Target: DUF2096 domain-containing protein, from Asgard group.

Target sequence: MIRALWLVTDMMWNYYAVWKALEELMGDLKERGIEIPADFLTKLKAVHGNINILKADPTYEDTMEQVEEQLNNLEGQLIYLAENSVSPEYADEWIAKIKEARESEPEIPRAKPFSPGVPRADYWIRLTIGDIIDRDELEKMTSEQGLSVKEEGPDTVVVHGERGRVKALVKEITLRTREKTKRT

Starting binder sequence: SEEEEKRELLIEMYLDFLDDVDFLLDQYEEGKISEEEFEEMKDYFDDLQEKFSYEFYKNFGLSIYFNFNF

Predicted complex (target, then binder):
Amino acid sequence: MIRALWLVTDMMWNYYAVWKALEELMGDLKERGIEIPADFLTKLKAVHGNINILKADPTYEDTMEQVEEQLNNLEGQLIYLAENSVSPEYADEWIAKIKEARESEPEIPRAKPFSPGVPRADYWIRLTIGDIIDRDELEKMTSEQGLSVKEEGPDTVVVHGERGRVKALVKEITLRTREKTKRT
Amino acid sequence: SEEEEKRELLIEMYLDFLDDVDFLLDQYEEGKISEEEFEEMKDYFDDLQEKFSYEFYKNFGLSIYFNFNF
Repeated sequence: MIRALWLVTDMMWNYYAVWKALEELMGDLKERGIEIPADFLTKLKAVHGNINILKADPTYEDTMEQVEEQLNNLEGQLIYLAENSVSPEYADEWIAKIKEARESEPEIPRAKPFSPGVPRADYWIRLTIGDIIDRDELEKMTSEQGLSVKEEGPDTVVVHGERGRVKALVKEITLRTREKTKRT
Repeated sequence: SEEEEKRELLIEMYLDFLDDVDFLLDQYEEGKISEEEFEEMKDYFDDLQEKFSYEFYKNFGLSIYFNFNF
């Protein structure tokens, strides 16, 4: 009964751990006297910035794809440099370290959900308005359940209220998601 | 297709998760688990909620986060 599935969690990269391993590889290469192209440091800083964006809001799909692409590209460039400048065995060791980092349990400080300023005793959900649920549908559902709605942005709302009613809303939204994806 | 099966599994997992959270809260209110056990389970389920939020956005374009920490 209390067994949500961990299959979902096995699919997430530990982006910060991978980033940290690449930073360490770059540093080790520098200690060996190997010249690091200046744009590698720029790329490392850029992906770190995007990782921080994901920490603040982990639901940004475009940023996630960009981070994965940036990390893959930088890994390839650094591993190529390591292999050609030191040895294939050295590169293989770092490939293994980066793989372990990718698969490690995330150390990413979760962006603590921004507290929406609702009554302390209320349960709440934060969701986006879009193709699954539009504003008119949400307003109807929340009125029928007796739930309160707070706007947080052009596409983001918070719904809050009693535990049972908030849970019922979340289940209804989840079931609508199932129905709309089955049409495709 | 594998994508349709993955999406259906994700929906079923989240529905089960919502029931599991409700069960946890009931167990605590009925005094069947200790405060320490409750806090550990809350941390575990909060971790899962964040991962579900990510997967729902990735697979459906719906960002949804349910907070049960009070």

Every structure and every outcome below is computed, resting on a model's own judgement of the interface, and nothing here has been measured in a laboratory.

## Trial 1: Y44L

Trial 1 changes the starting design by one mutation in helix 2 of the binder, Y44L, trading an aromatic side chain with a hydroxyl for a smaller aliphatic one. Does it help?

Prediction: Y44L ranks far lower than the starting design, which stays the best design so far. Tyr44 makes only marginal contact with target Trp6, and Leu44 makes none that lasts. The larger change is elsewhere: the binder shifts, and Leu15, Leu25 and Phe66 lose packing on target Lys171 and Tyr123. The contacts at position 44 alone don't explain so large a drop.

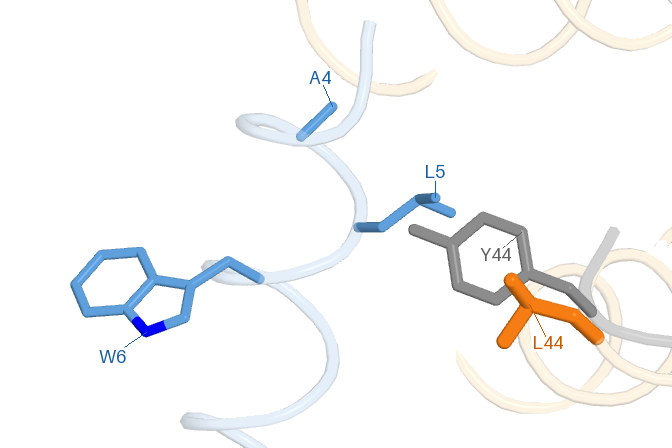
Y44L beside target residues Ala4, Leu5 and Trp6, with the old side chain in gray, the new one in orange and the target's residues in blue. Here and below, any dashes link polar atoms that lie close in one sampled model; the text counts only contacts that most of the models share.

## Trial 2: M13S/E50A

M13S, in helix 1, replaces a greasy side chain with a small polar one; E50A, in helix 2, removes a negative charge. How does the pair compare with the best design so far?

Prediction: M13S/E50A scores far below it and is not kept. Met13 packs on target Leu5, while Ser13 touches Asn52 instead. Glu50 forms a salt bridge with target Arg110, and Ala50 has no steady contact. Losing that charge pairing probably hurts, but the mutations came together and the pose moves, so neither can be blamed alone.

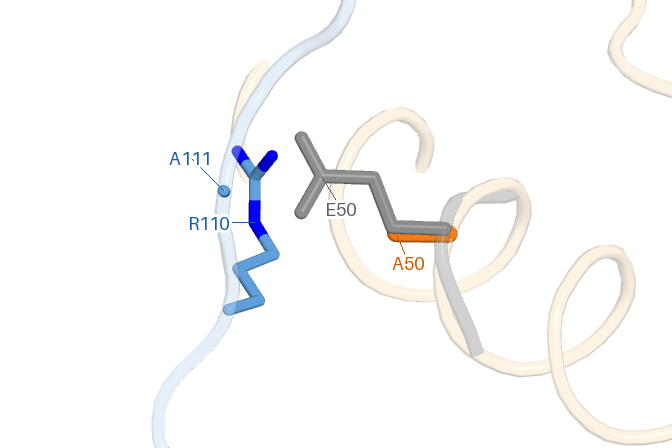
E50A beside target residues Arg110 and Ala111, with the old binder laid onto the new pose.

## Trial 3: K6R/F45L/F52M

One mutation falls in helix 1, K6R, and two in helix 2, F45L and F52M. All three keep the general character of the side chain. Is the result better or worse?

Prediction: K6R/F45L/F52M is predicted to bind worse, so the best design so far is unchanged. Position 6 has no steady target contact before or after. Leu45 grazes target Ile2, and Met52 gains packing on target Leu5. Against these small gains, the pose shifts and Tyr14, Phe56 and Ile64 lose packing on target Val170, Thr174 and Ile173. The trial doesn't show which mutation is responsible.

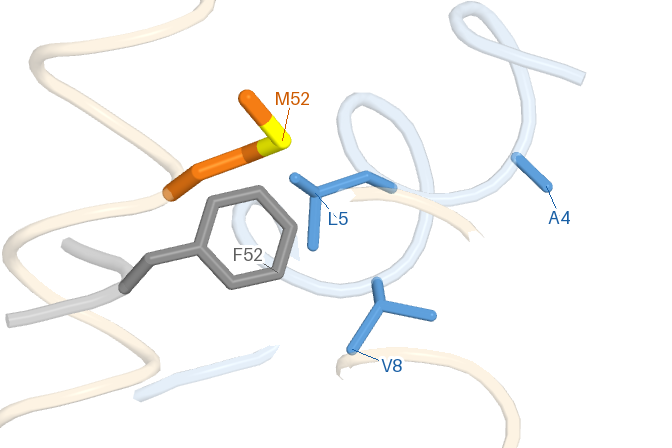
F52M beside target residues Ala4, Leu5 and Val8.

## Trial 4: L18I

L18I, in helix 1, swaps one aliphatic side chain for another of the same size but different branching. Can so small a mutation matter?

Prediction: yes; L18I ranks higher and becomes the best design so far. Leu18 packs on target Val170 and Lys171, and Ile18 keeps both while adding the aliphatic part of Lys167. The branched shape may simply fit this patch better. The gain comes despite lost packing by Ile64 on Leu127 and by Phe66 on Tyr123.

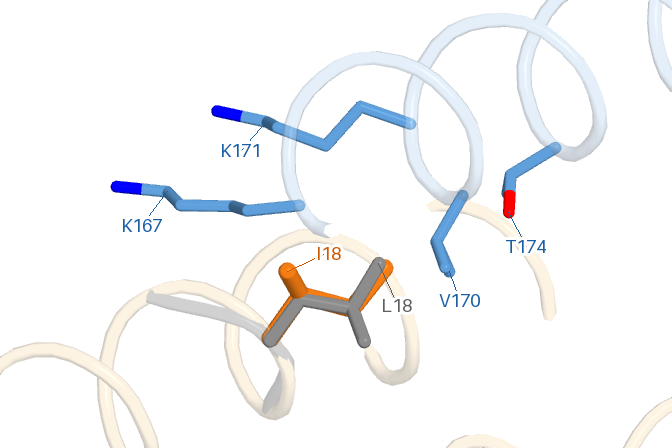
L18I beside target residues Lys167, Val170, Lys171 and Thr174, with the old binder laid onto the new pose.

## Trial 5: I18V/D46E/S63A

Position 18 changes again with I18V, joined by D46E in helix 2 and S63A in the first strand. Where does this triple land?

Prediction: I18V/D46E/S63A scores far below the best design so far, which is retained. Val18 still packs on target Lys167 and Lys171 but loses Val170, plausibly because it is one carbon shorter. Glu46 drops a slight contact with Lys112. Ala63 keeps its backbone hydrogen bonds to Thr128 but not the side-chain packing. The three effects can't be separated.

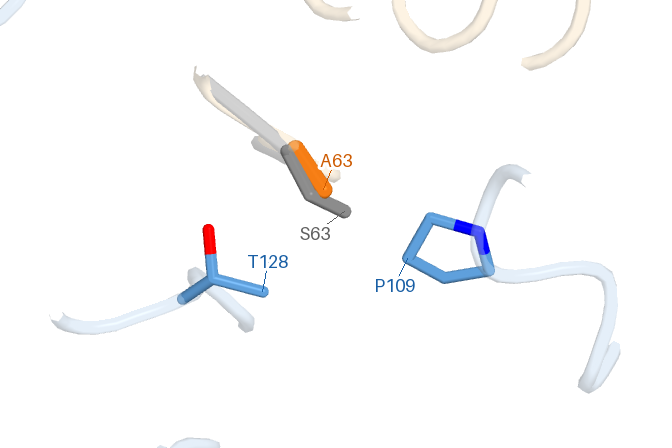
S63A beside target residues Pro109 and Thr128, with the old binder laid onto the new pose.

## Trial 6: D22N/E29D/F70M

D22N and E29D are in helix 1, and F70M is at the binder's C-terminal end. The first removes a charge, the second shortens an acid, and the third replaces an aromatic ring. What follows?

Prediction: D22N/E29D/F70M ranks far lower, and the best design so far stands. Asp22 had paired with target Arg163 and Lys167, and Glu29 with Arg163, while Phe70 only grazed Tyr123. The model can't place this variant with confidence, so its new contacts can't be read. Weakened charge pairing is a likely contributor, though not an isolated one.

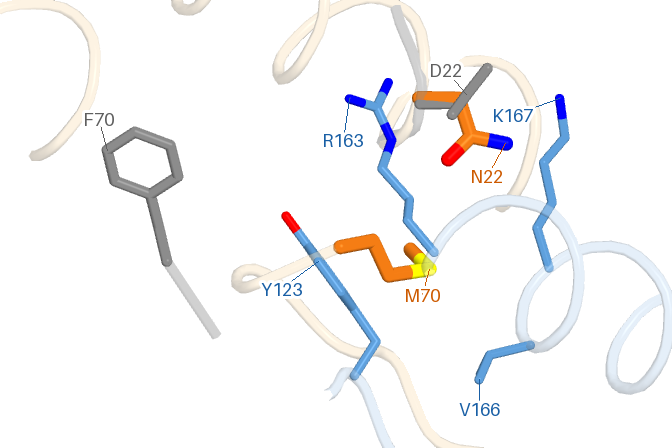
D22N and F70M near target residues Tyr123, Arg163, Val166 and Lys167, with the variant laid onto the earlier design's pose.

## Trial 7: E29Y/F66N

E29Y, in helix 1, exchanges an acid for an aromatic residue, and F66N, in the first strand, exchanges an aromatic residue for a polar one. Better or worse?

Prediction: E29Y/F66N is predicted to bind far worse and is dropped. Glu29 loses its salt bridge with target Arg163, and Tyr29 only brushes Arg120. Phe66 had packed on Ile125, Val166 and Val170; Asn66 has just a faint contact with Trp124. A polar side chain probably suits that greasy pocket poorly, but the whole pose differs, and the two mutations aren't separated.

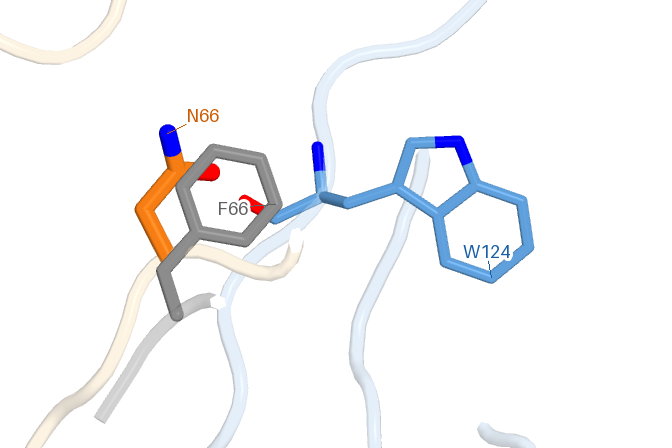
F66N beside target residue Trp124, with the old binder laid onto the new pose.

## Trial 8: E36T/F60L

Both mutations are in helix 2: E36T removes a charge, and F60L keeps a hydrophobic side chain but loses the ring. Does the binder tolerate them?

Prediction: E36T/F60L scores far below the best design so far, which remains in place. Position 36 has no steady target contact either way. Phe60 packs on target Thr177 and Thr181, whereas Leu60 touches them only lightly. The smaller side chain may fill the site less well. The strand is disturbed too, as Ser63 loses a backbone hydrogen bond to Thr128.

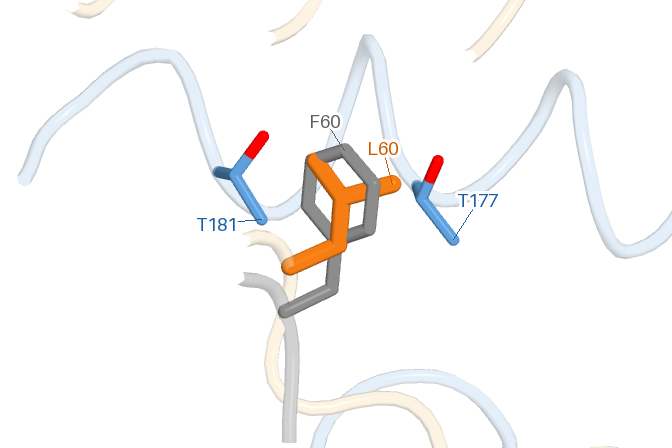
F60L beside target residues Thr177 and Thr181, with the old binder laid onto the new pose.

## Trial 9: D22N/D43P/I64F

D22N returns in helix 1, now with D43P in helix 2 and I64F in the first strand. How does this combination fare?

Prediction: D22N/D43P/I64F ranks far lower, leaving the best design so far as it was. Asp22 had paired with target Arg163 and Lys167, Asp43 with Arg110, and Ile64 had packed on Ile173. No reliable placement emerges for the variant, so its contacts say little. Two acids facing basic residues are gone, and proline tends to disrupt helices; either could contribute.

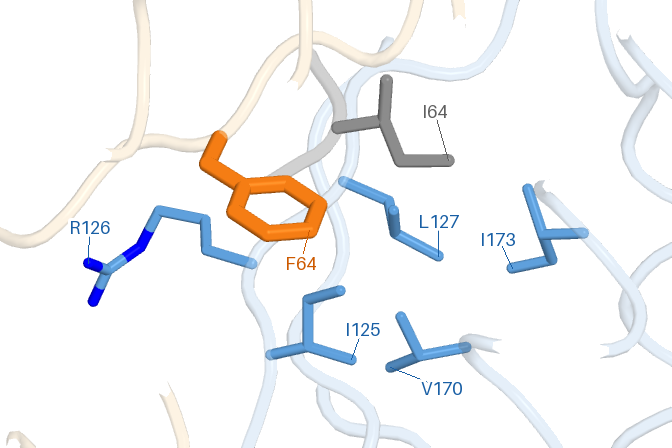
I64F near target residues Ile125, Arg126, Leu127, Val170 and Ile173.

## Trial 10: E8F/N67L/N69V

E8F, in helix 1, replaces an acid with an aromatic residue, while N67L and N69V make the C-terminal loop greasier. Does added hydrophobic surface pay off?

Prediction: it doesn't; E8F/N67L/N69V is predicted to bind far worse and isn't adopted. Phe8 packs on target Arg178, Thr181 and Lys182 but gives up Glu8's salt bridge with Arg178. Leu67 keeps its contacts with Trp124, and Val69 gains Arg120 and Trp124. Extra packing evidently doesn't offset the losses, which include Phe56 on Thr174 and Tyr65 on Pro113.

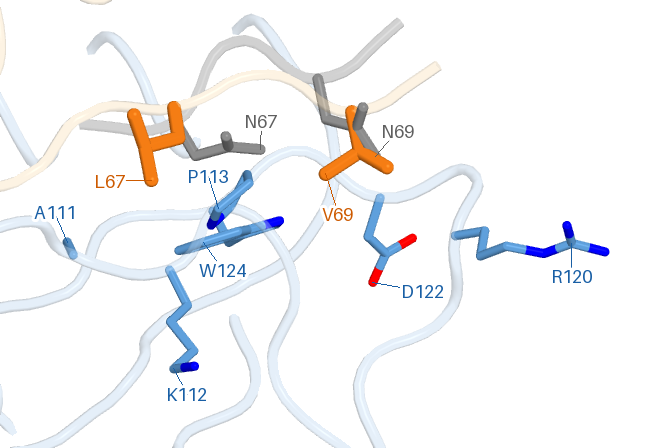
N67L and N69V near target residues Ala111, Lys112, Pro113, Arg120, Asp122 and Trp124, with the old binder laid onto the new pose.

## Trial 11: I11F/M13D/M41R

I11F and M13D are in helix 1, and M41R is in helix 2. One adds a ring, and the other two turn greasy side chains into charged ones. What is the verdict?

Prediction: I11F/M13D/M41R ranks higher and becomes the best design so far. Phe11 keeps packing on target Thr177 and Arg178 and adds Thr174, perhaps through its larger surface. Positions 13 and 41 have no steady target contact before or after. Gly61 also gains a backbone pairing with Gly130, though Glu8 loses packing on Arg178. Credit belongs to the trio, not to one member.

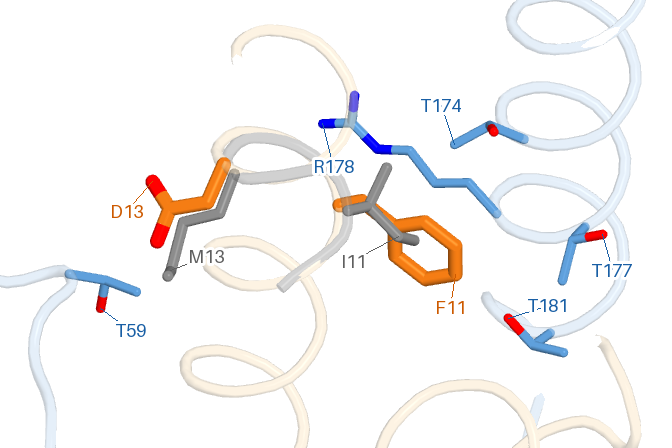
I11F and M13D near target residues Thr59, Thr174, Thr177, Arg178 and Thr181, with the old binder laid onto the new pose.

## Trial 12: F23E/Y44W

F23E puts a charge in helix 1, and Y44W enlarges the aromatic residue in helix 2. Would this pair improve matters?

Prediction: F23E/Y44W scores below the best design so far, which carries on. Neither position has steady target contact before or after, so the effect is indirect. Leu15 loses target Leu175, Phe60 loses Ile132, and Gly61 loses its pairing with Gly130. New contacts, such as Phe17 on Ile2, don't make up for this.

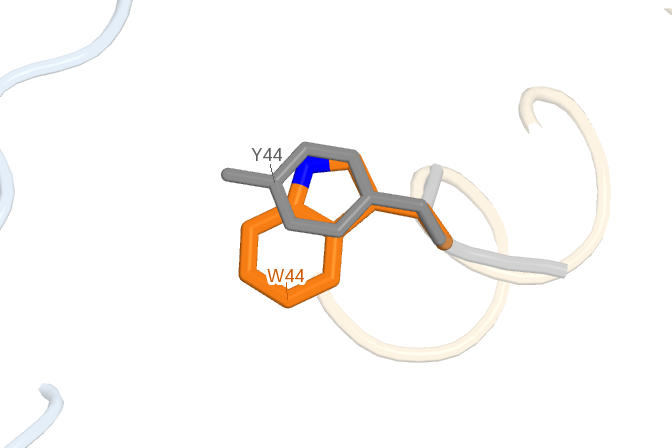
Y44W, with the old binder laid onto the new pose and no target residue close enough to be drawn.

## Trial 13: D22W/I64E

D22W places a large aromatic residue in helix 1, and I64E places an acid in the first strand. What happens when charge and grease trade places?

Prediction: D22W/I64E is predicted to bind far worse, so it is set aside. Trp22 packs on target Arg163, Val166 and Lys167, but Asp22's salt bridges with Arg163 and Lys167 are gone. Ile64 had packed on Leu127 and Val170; Glu64 contacts Ile132 instead. Both swaps look mismatched to their surroundings, though their shares can't be told apart.

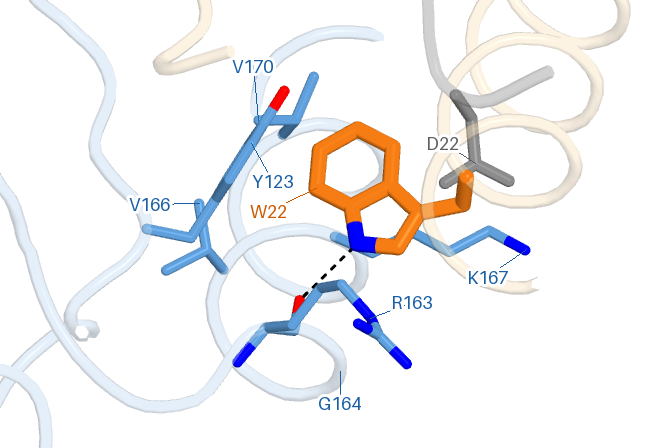
D22W near target residues Tyr123, Arg163, Gly164, Val166, Lys167 and Val170.

## Trial 14: F60K

A single mutation near the end of helix 2, F60K, replaces a ring with a long, positively charged chain. Can this position accept it?

Prediction: F60K ranks far lower, and the best design so far holds. Phe60 packs on target Ile132, Thr177 and Thr181; Lys60 has only a hydrogen bond to Thr184. Losing the hydrophobic contact is the likely cause. Backbone pairings of Gly61 with Gly130 and Ser63 with Thr128 disappear as the pose moves.

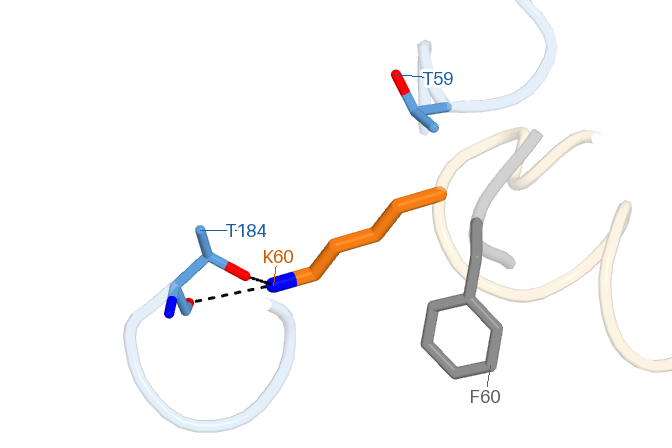
F60K beside target residues Thr59 and Thr184, with the old binder laid onto the new pose.

## Trial 15: L15Y/F23W/K42W

L15Y and F23W enlarge side chains in helix 1, and K42W swaps a charge for a ring in helix 2. Is bigger better?

Prediction: not here; L15Y/F23W/K42W scores far below the best design so far and is rejected. Leu15 packs on target Lys171, Thr174 and Leu175, while Tyr15 makes only light contacts, perhaps because it is too bulky. Positions 23 and 42 have no steady target contact in either version. The shared change leaves the cause uncertain.

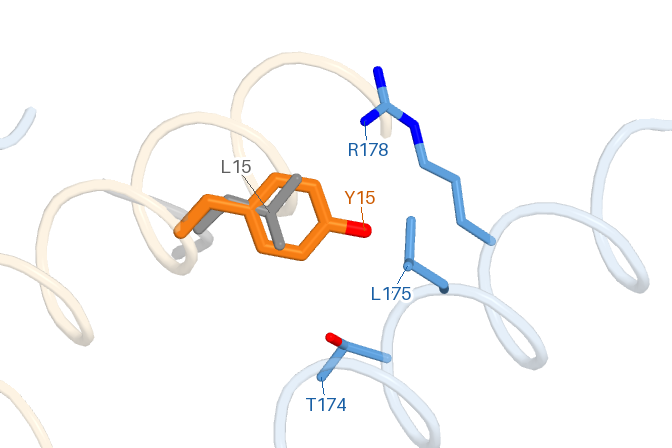
L15Y beside target residues Thr174, Leu175 and Arg178, with the old binder laid onto the new pose.

## Trial 16: E39P

E39P introduces a proline into helix 2. Does it matter at a position with no steady target contact?

Prediction: it does; E39P is predicted to bind worse, and the best design so far is kept. Proline commonly disturbs a helix, which may explain the shifted pose. Leu15 loses target Leu175, Phe60 loses Ile132, and Gly61 loses its pairing with Gly130.

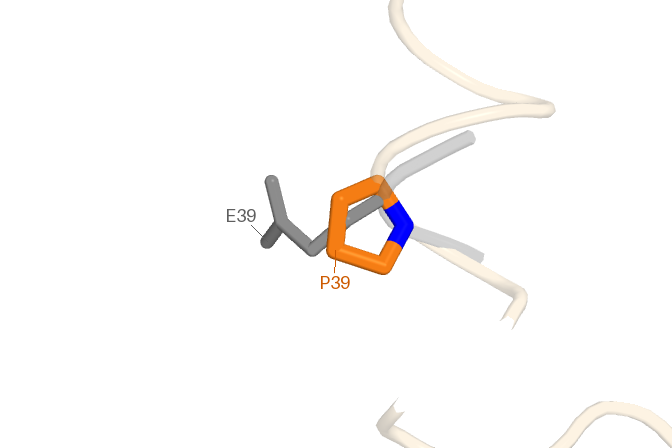
E39P, with the old binder laid onto the new pose and no target residue close enough to be drawn.

## Trial 17: Y14F/Y65F

Y14F, in helix 1, and Y65F, in the first strand, each remove a hydroxyl and keep the ring. Better, worse or neutral?

Prediction: Y14F/Y65F ranks higher and becomes the best design so far. Phe14 keeps target Thr174 and adds Val170. Phe65 leaves Trp124 to pack on Pro109, Arg110 and Ala111, while its backbone pairing with Arg126 survives. Less polar rings may suit these surfaces, but the trial doesn't divide the gain between them.

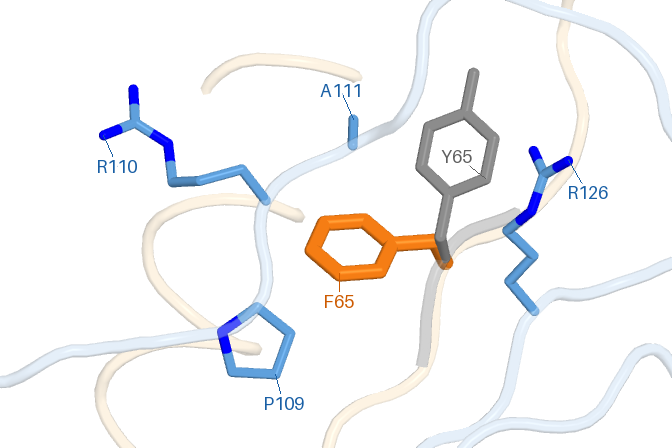
Y65F beside target residues Pro109, Arg110, Ala111 and Arg126, with the old binder laid onto the new pose.

## Trial 18: E3D

E3D, near the start of helix 1, shortens an acid by one carbon. Does it register?

Prediction: E3D scores about level with the best design so far and isn't carried forward. Glu3 only grazes target Glu61, and Asp3 has no steady contact, so little was at stake.

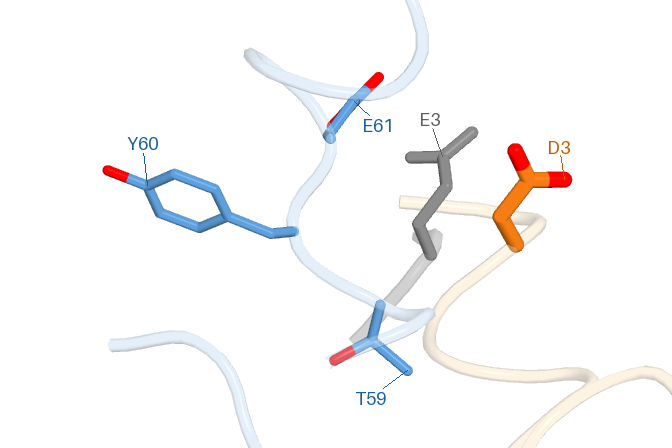
E3D beside target residues Thr59, Tyr60 and Glu61.

## The final design

The overall best is the design from trial 17, carrying L18I, I11F/M13D/M41R and Y14F/Y65F. It ranks far above the start.

Final binder sequence: SEEEEKRELLFEDFLDFIDDVDFLLDQYEEGKISEEEFEERKDYFDDLQEKFSYEFYKNFGLSIFFNFNF

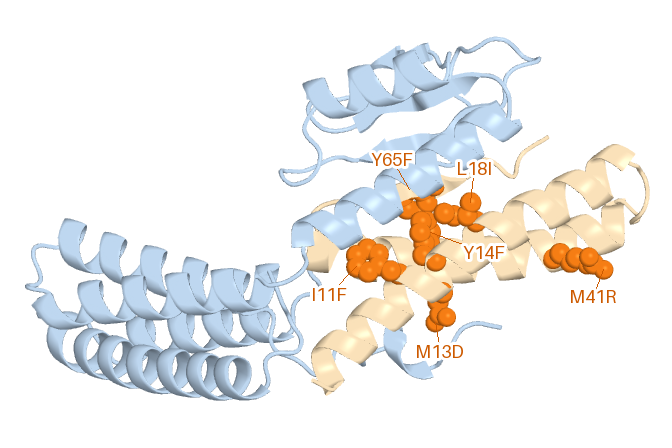
The whole final complex, with the target in pale blue, the binder in pale orange and the side chains that differ from the start as orange spheres.

## What this target wants from a binder

The predictions favor a helix 1 with a greasy face and an acidic one. Phe11, Phe14, Leu15 and Ile18 pack along target Lys167 to Arg178. At position 18, isoleucine ranks above leucine; valine fails only in company, so its own effect is unsettled.

Acids suit the basic patch: Asp19, Asp22, Asp26 and Glu29 pair with target Arg163, Lys167 or Lys171, and Glu8 pairs with Arg178. Every trial replacing Asp22 ranks far lower, but always alongside other mutations. In helix 2, Glu50 pairs with Arg110, again without an isolated test.

Position 60 wants a large aromatic side chain. Lysine alone is predicted to be far worse, and leucine fares no better in a pair. In the strand, hydrophobic residues at 64, 65 and 66 fit the target's greasy surface, while backbone pairing with Thr128 and Arg126 holds the edge in place.

What to avoid, on these predictions, is polar or charged residues in greasy spots, proline within helix 2, and the assumption that positions without target contact are free to change. Y44L and E39P both rank lower despite little or no direct contact.